Designing a minibinder for a DUF3850 domain protein

The target is a DUF3850 domain-containing protein from Clostridioides.

Target sequence: MIHKLQVDSSTFKDTIKNKSIKIRENKTFLKGDFLILTDACQGYLGIEVNKEIEYVVNLEHGYVEIGIK

Starting binder sequence: GSEFRAKAEEDGNIIILKVRAVFERDGKKRRKTIFAEIYDEEDDDEEVLMDVKISLIDGKFKVEKEIKKKVINDRYKKLIEGVIDYLKDILDDN

Predicted structure:
Amino acid sequence: MIHKLQVDSSTFKDTIKNKSIKIRENKTFLKGDFLILTDACQGYLGIEVNKEIEYVVNLEHGYVEIGIK
Amino acid sequence: GSEFRAKAEEDGNIIILKVRAVFERDGKKRRKTIFAEIYDEEDDDEEVLMDVKISLIDGKFKVEKEIKKKVINDRYKKLIEGVIDYLKDILDDN
């Protein structure tokens, strides 16, 4: 599955550095899925990234921690 | 390394650059470095337009550019500078 999400700038920069991210989404993420992420601070650049999901940790209040590779 | 895309719209046309970046940190020297290759996404040959090395040493940036393609379209130059500024923000955020 491919998930297209707009995330805040701090979260987006974490994905570029291949760090796990923590987001609040009401949807299911699975290992092997892909994320297409854009930086919500969308000035004139339109920056986006595509990453494969390595692991998912479901947290309280709709938060998930997503490991990427 | 990491790969991302930068997009801009100009006169109804979308310009897309592909950026492949490698991050390096030397805590002993208090140095953070990004090595980036910038590509034109529309170029099927995947020729590098520019190699960029950005270093942050004791709070000071050093940017080294190597133009690999002899002719770079002026509309791409503005987007490339935006990418470099974005990479500085990433480097400073660490």

All structures and binding effects here are computed predictions, not experimental measurements.

Round 1. If the starting design acquires E3->Q, which way would binding move?

Prediction: Probably nowhere. The binder's E3, in its first strand, only grazes target V49 and K51, so its charge may matter little. The glutamine variant cannot be placed on the target with confidence, which leaves this reading uncertain. The starting design stays.

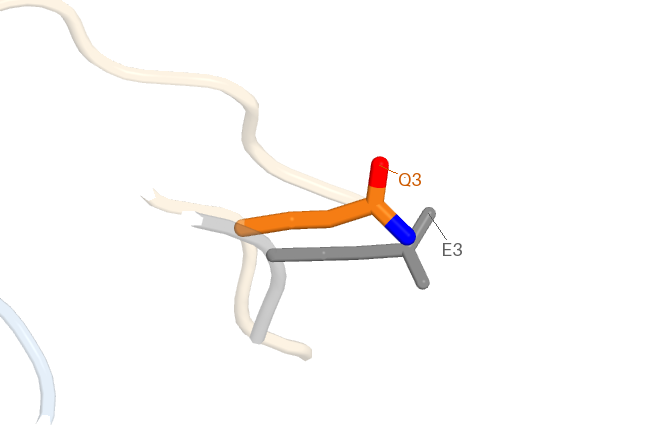
E3->Q has no target residue near enough to draw; close-ups show the old side chain in gray, the new one in orange and target residues in blue. These views use one predicted model apiece and draw its polar contacts as dashes; the discussion ignores those that don't recur across predictions.

Round 2. Would F4->R + Y86->F be a step backward for this binder?

Prediction: Yes, binding worsens, and the pair is dropped. The binder's F4, in the first strand, rests against target I16, I47 and V49. Its Y86, in the helix, lies against target F12, I16 and I47 and hydrogen-bonds to target D39. The variant has no reliable modelled position. Arginine brings charge to a greasy patch and phenylalanine lacks the bonding hydroxyl, so either could be responsible.

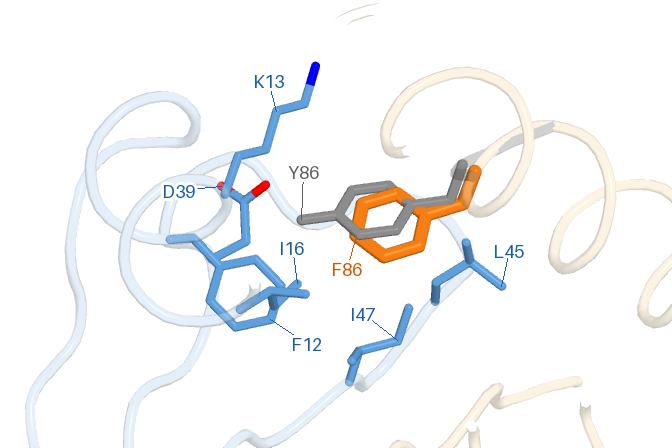
Y86->F is shown with target F12, K13, I16, D39, L45 and I47.

Round 3. Briefly: what does K7->T + I90->V do to binding?

Prediction: It improves it, giving a new best design so far. In the binder's first strand, T7 keeps the backbone hydrogen bond to target G46 but gives up lysine's bond to target L45 and its salt bridge with target E48. Binder R5 forms that salt bridge instead. In the helix, the smaller V90 still meets target K13, I16 and K17 and adds a backbone hydrogen bond to K17. Binder S2 also trades its bond to target I16 for bonds to T15 and K51. Threonine suits strands and valine may fit more easily, but their contributions cannot be separated.

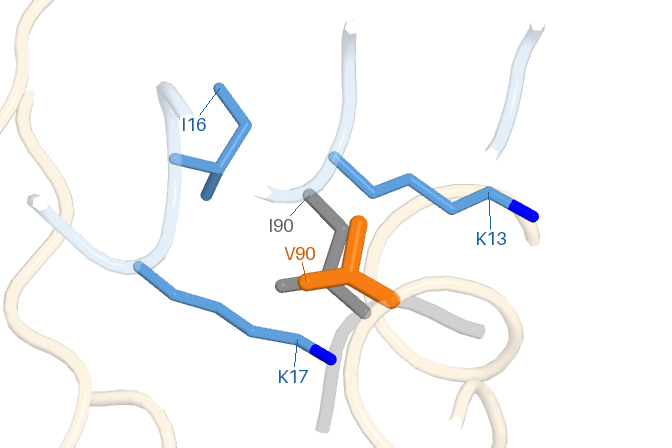
I90->V is shown with target K13, I16 and K17.

Round 4. Suppose the best design so far acquires A6->T + V90->M. Where would binding go?

Prediction: Sharply downward, most likely, so neither substitution stays. The binder's A6 sits lightly beside target L45, G46 and I47, while its V90 nestles against target K13, I16 and K17. Both replacements are larger. Crowding is plausible, though the resulting complex is too uncertain to show it.

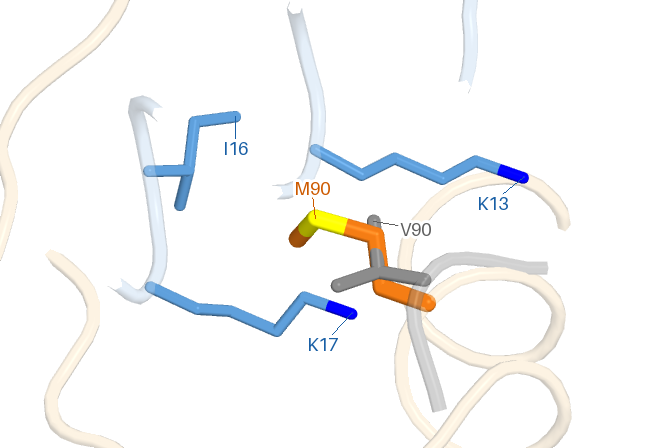
V90->M is shown with target K13, I16 and K17.

Round 5. Would F4->N + D93->N set this binder back?

Prediction: Yes, binding worsens greatly, and the pair is discarded. The binder's D93, in the terminal loop, leans on target K13 and holds target K17 through a salt bridge and a backbone hydrogen bond, despite the like charge of target D14 nearby. Asparagine removes that charge, and at binder position 4 it puts a polar group beside target I16, I47 and V49. Either could hurt, and no dependable arrangement emerges.

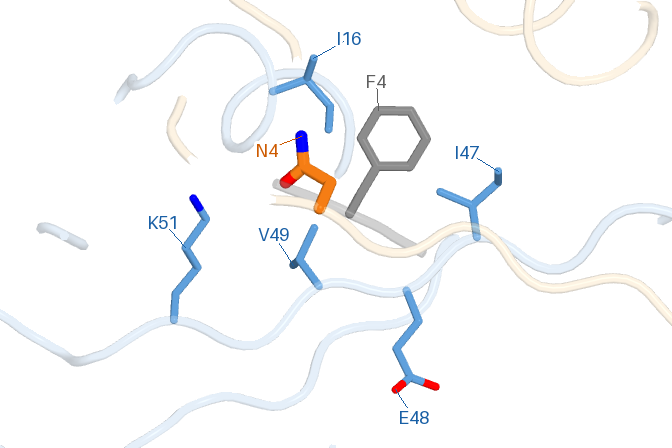
F4->N is shown with target I16, I47, E48, V49 and K51, with the variant laid onto the earlier design's pose.

Round 6. In short: how does L79->V affect binding?

Prediction: It improves it, and V79 joins the best design so far. Leucine at this position in the binder's helix presses against target L45, whereas valine only brushes target Y44 and L45. Meanwhile, binder E10 gains a hydrogen bond and close contact with target Y44. The shorter side chain may let the first strand settle against that tyrosine.

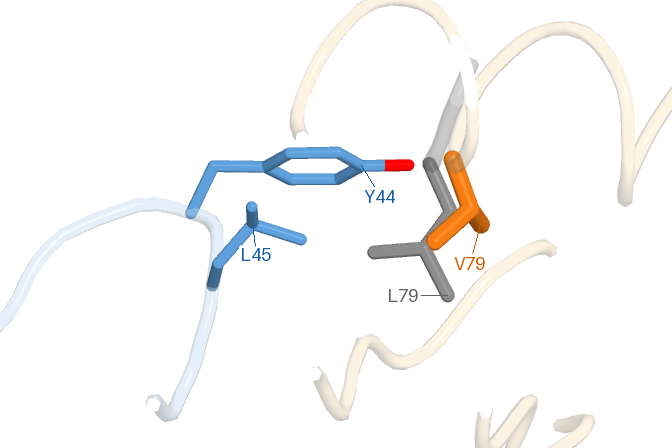
L79->V is shown with target Y44 and L45.

Round 7. If the best design so far takes on F4->L + D89->S, which way would binding move?

Prediction: Upward, most likely, and both substitutions are kept. The binder's F4 has been contacting target I16 and I47, and L4 reaches F12, I16 and V49, so the patch keeps a hydrophobic partner. In the binder's helix, D89 hardly meets target K13, but S89 hydrogen-bonds to it. Binder G1 gains a backbone bond to target K51, while binder S2 lets go of target T15 and I16. Either substitution could account for the gain.

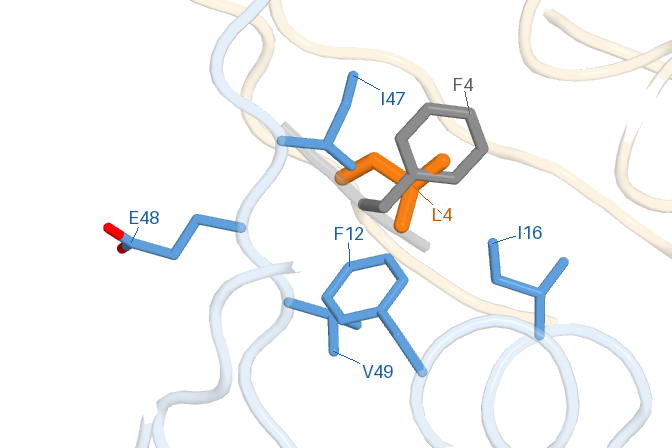
F4->L is shown with target F12, I16, I47, E48 and V49.

Round 8. Would S2->T + D93->S be a step backward?

Prediction: Yes, a large one, and the pair is set aside. The binder's S2 hydrogen-bonds to target K51, and threonine keeps a hydroxyl while adding bulk. Serine at binder position 93 cannot form aspartate's salt bridge with target K17. That loss is a reasonable suspect, but the variant has no trustworthy placement to confirm it.

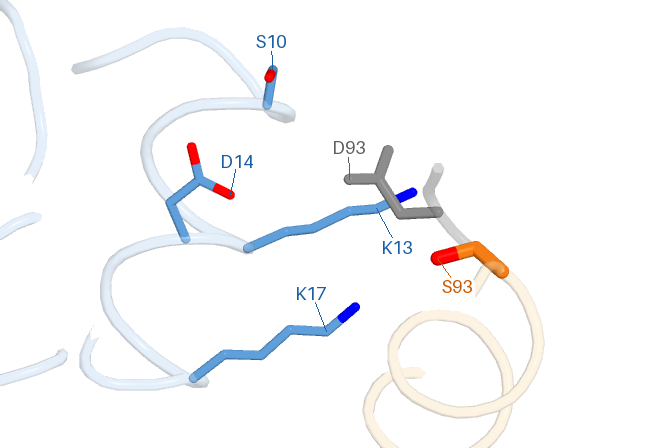
D93->S is shown with target S10, K13, D14 and K17.

Round 9. Briefly: what does S2->D do to binding?

Prediction: It impairs it, so serine stays. The binder's D2 replaces the hydrogen bond to target K51 with a salt bridge and also bonds to the backbone of target I16. However, binder G1 loses its bond to target K51, and binder L4 loses touch with target F12. The new charge pair seems to shift the start of the strand at a net cost.

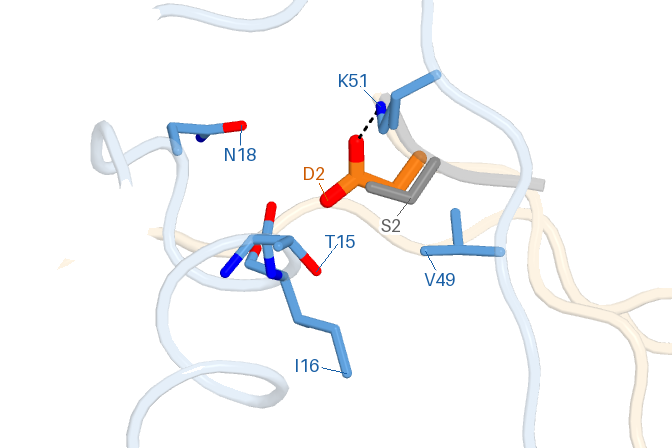
S2->D is shown with target T15, I16, N18, V49 and K51.

Round 10. Suppose the best design so far acquires G82->M. Where would binding go?

Prediction: Probably nowhere, and glycine remains. In the binder's helix, G82 scarcely reaches target L45. Methionine lies against target Y44 and L45, and binder V83 also meets L45. In exchange, binder A8 loses contact with target Y44, binder E10 loses its hydrogen bond to it, and binder L4 leaves target F12. The gains and losses appear to cancel.

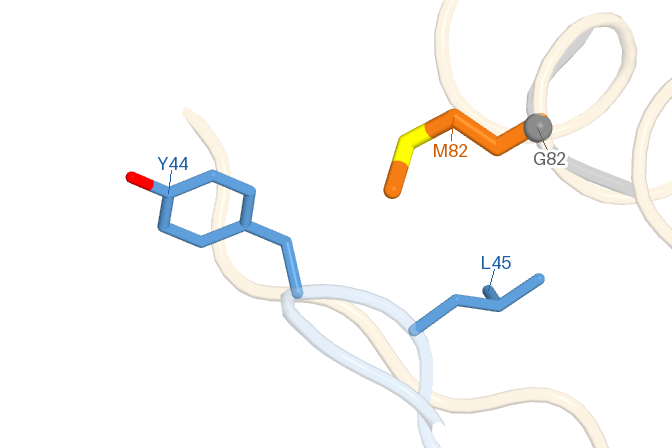
G82->M is shown with target Y44 and L45.

Round 11. Would T7->Y + E10->L set this binder back?

Prediction: No, it is more like standing still, and the pair is not adopted. The binder's Y7 preserves the backbone bond to target G46 and lays its ring against target G46 and E48. Binder L10 cannot hydrogen-bond to target Y44 as glutamate does, and it makes no lasting contact. The ring may offset that loss, or neither change may matter much.

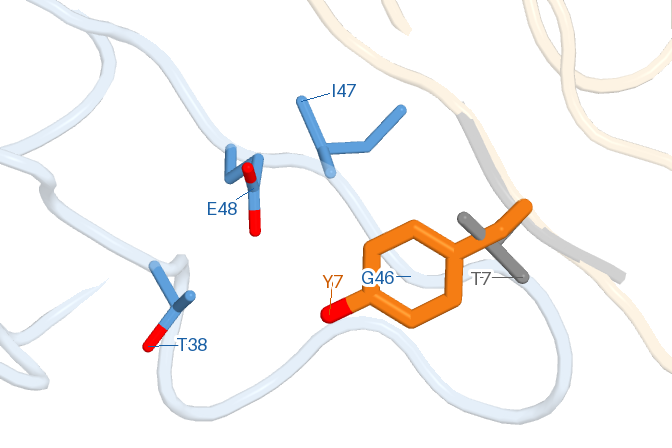
T7->Y is shown with target T38, G46, I47 and E48.

Round 12. In short: how does S2->D + R5->Y affect binding?

Prediction: It impairs it, and both are dropped. The binder's D2 now pairs with target K19, replacing serine's bond to target K51. Binder Y5 keeps arginine's backbone pairing with target E48, which needs no particular side chain. Binder L4 loses target F12 and V49. Since S2->D is also unfavorable alone, tyrosine need not be to blame.

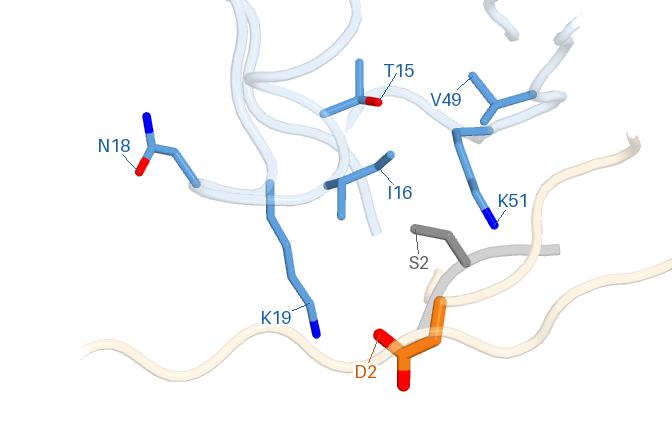
S2->D is shown with target T15, I16, N18, K19, V49 and K51.

Round 13. If the best design so far takes on E10->R + D93->E, which way would binding move?

Prediction: Far downward, most likely, so neither is kept. Arginine reverses the charge of binder E10, the partner of target Y44. Glutamate keeps the charge of binder D93 but extends it farther, near target K17 and the acidic D14. The variant's position is unresolved. Aspartate's length may matter as well as its charge, although R10 could also explain the drop.

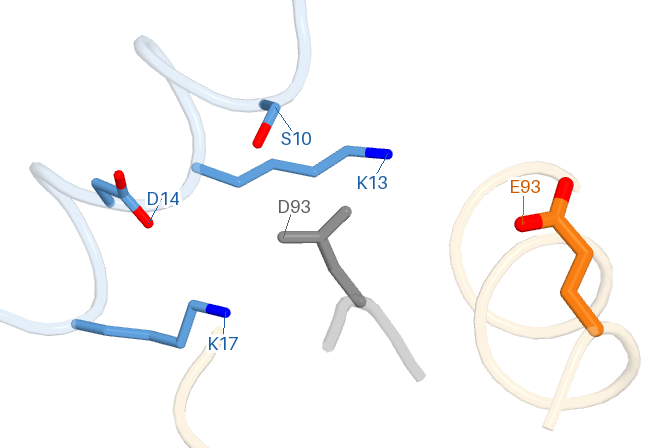
D93->E is shown with target S10, K13, D14 and K17, with the variant laid onto the earlier design's pose.

Round 14. Would S2->Y + F23->Y be a step backward?

Prediction: Yes, binding worsens markedly, and the pair is rejected. The binder's Y2 leans on target I16 instead of bonding to target K51. In the binder's second strand, F23 rests against target K17, but Y23 makes no persistent contact. Binder E10 also loses target Y44. The added bulk at either position may disturb how the binder sits.

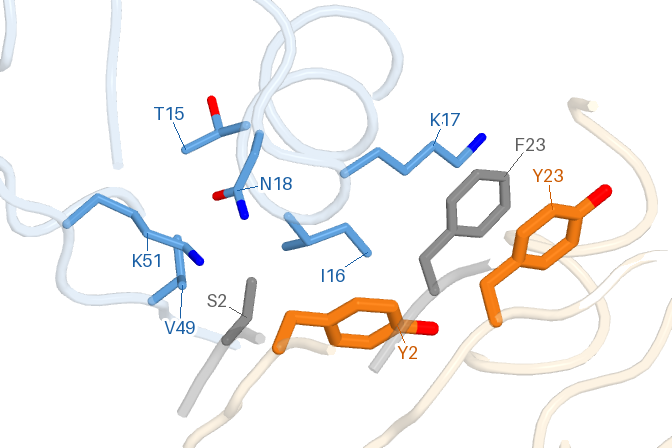
S2->Y + F23->Y is shown with target T15, I16, K17, N18, V49 and K51.

Round 15. Briefly: what does V90->W do to binding?

Prediction: It impairs it severely, so valine stays. The binder's W90 touches target K13 and I16 but no longer K17. Binder D93 gains a salt bridge with target K13, yet binder G1 and S2 both release target K51, and binder L4 leaves target F12. This lone substitution suggests that a large ring here pushes the binder out of alignment, consistent with the result for the pair containing M90.

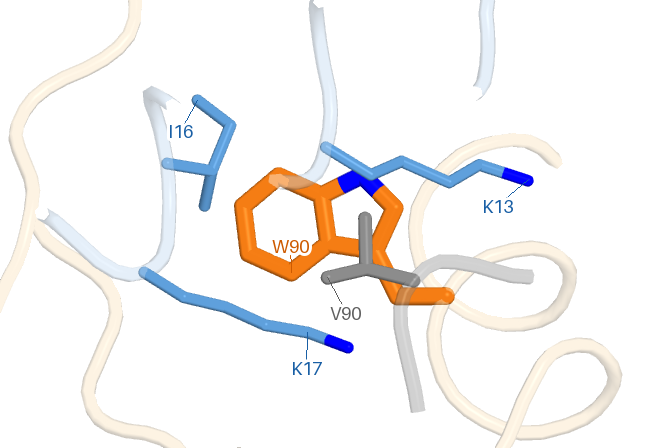
V90->W is shown with target K13, I16 and K17.

Round 16. Suppose the best design so far acquires A6->L + F23->L. Where would binding go?

Prediction: Steeply downward, most likely, and both are discarded. The binder's A6 only skims target G46 and I47, while L6 presses against L45 and I47. Binder L23 retains little of phenylalanine's contact with target K17, and binder E10 loses target Y44. Leucine may wedge the paired strands apart, though the change at position 23 could contribute.

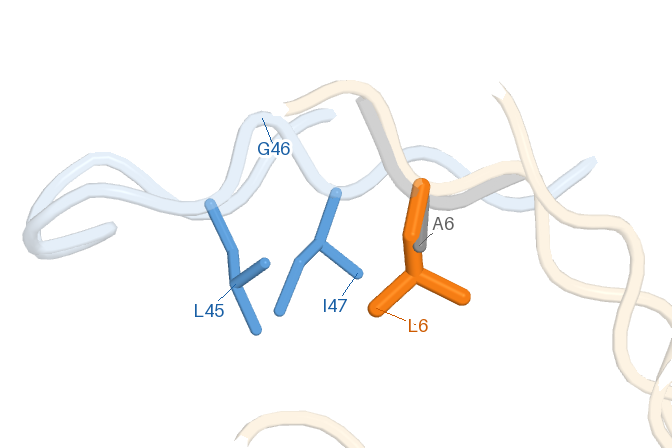
A6->L is shown with target L45, G46 and I47.

Round 17. Would E3->Y + A6->Q set this binder back?

Prediction: Yes, by a wide margin, so neither stays. The binder's Y3, like glutamate, only grazes target E48, V49 and N50. Binder Q6 makes closer contact with target I47 than alanine does, while binder A8 and E10 both lose target Y44. Every enlargement of position 6 accompanies a large predicted drop, which suggests limited room, although none is tested alone.

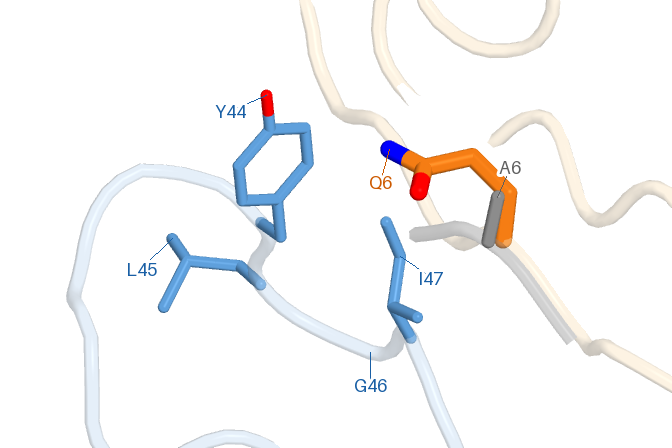
A6->Q is shown with target Y44, L45, G46 and I47.

Round 18. In short: how does E9->K affect binding?

Prediction: It has essentially no effect, and E9 remains. Glutamate and lysine at this position in the binder's first strand both make only glancing contact with target Y44, which probably explains why reversing the charge matters so little.

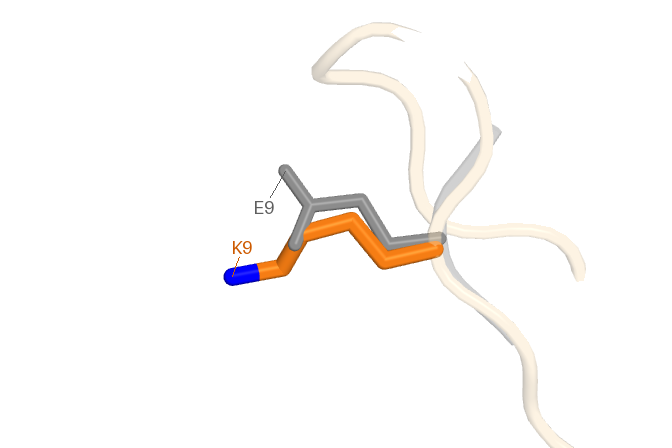
E9->K has no target residue near enough to draw.

The best design overall comes from round 7 and carries F4->L + K7->T + L79->V + D89->S + I90->V. It is predicted to bind far better than the starting design, with a confidently modelled interface.

Final binder sequence: GSELRATAEEDGNIIILKVRAVFERDGKKRRKTIFAEIYDEEDDDEEVLMDVKISLIDGKFKVEKEIKKKVINDRYKKVIEGVIDYLKSVLDDN

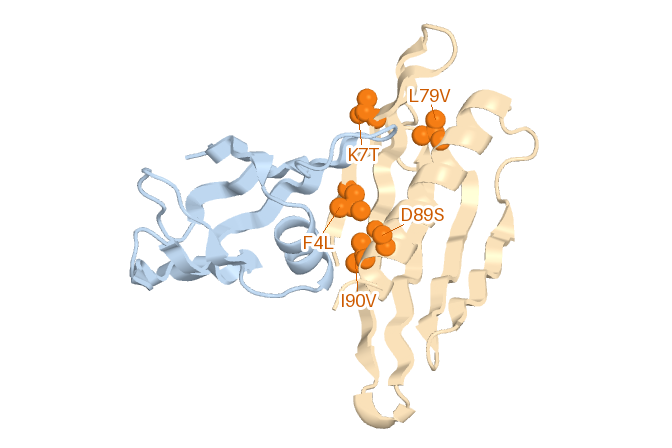
The final complex shows the target in pale blue and the binder in pale orange, with side chains that differ from the start as orange spheres.

The predictions favor a binder whose first strand pairs with the target's, through backbone bonds from binder positions 5 and 7 to target E48 and G46. They favor hydrophobic cover for target F12, I16, I47 and V49, supplied by binder L4 and Y86, with the tyrosine also bonding to target D39. At one end of the strand, binder G1 and a small, neutral S2 hold target K51. At the other, binder A8 and E10 meet target Y44, apparently helped by a short side chain at position 79.

Along the target's helix, the favored design sets a compact V90 against target K13, I16 and K17, offers S89 as a hydrogen-bond partner for K13, and engages K17 with the ring of F23 and the charge of D93.

The clearest things to avoid are tryptophan at binder position 90 and aspartate at position 2, each predicted to weaken binding on its own. Paired substitutions also argue, less directly, against polar residues at 4, anything larger than alanine at 6, and replacing F23 or D93. Throughout, the predictions favor side chains that preserve the overall fit over those that add a local contact at its expense.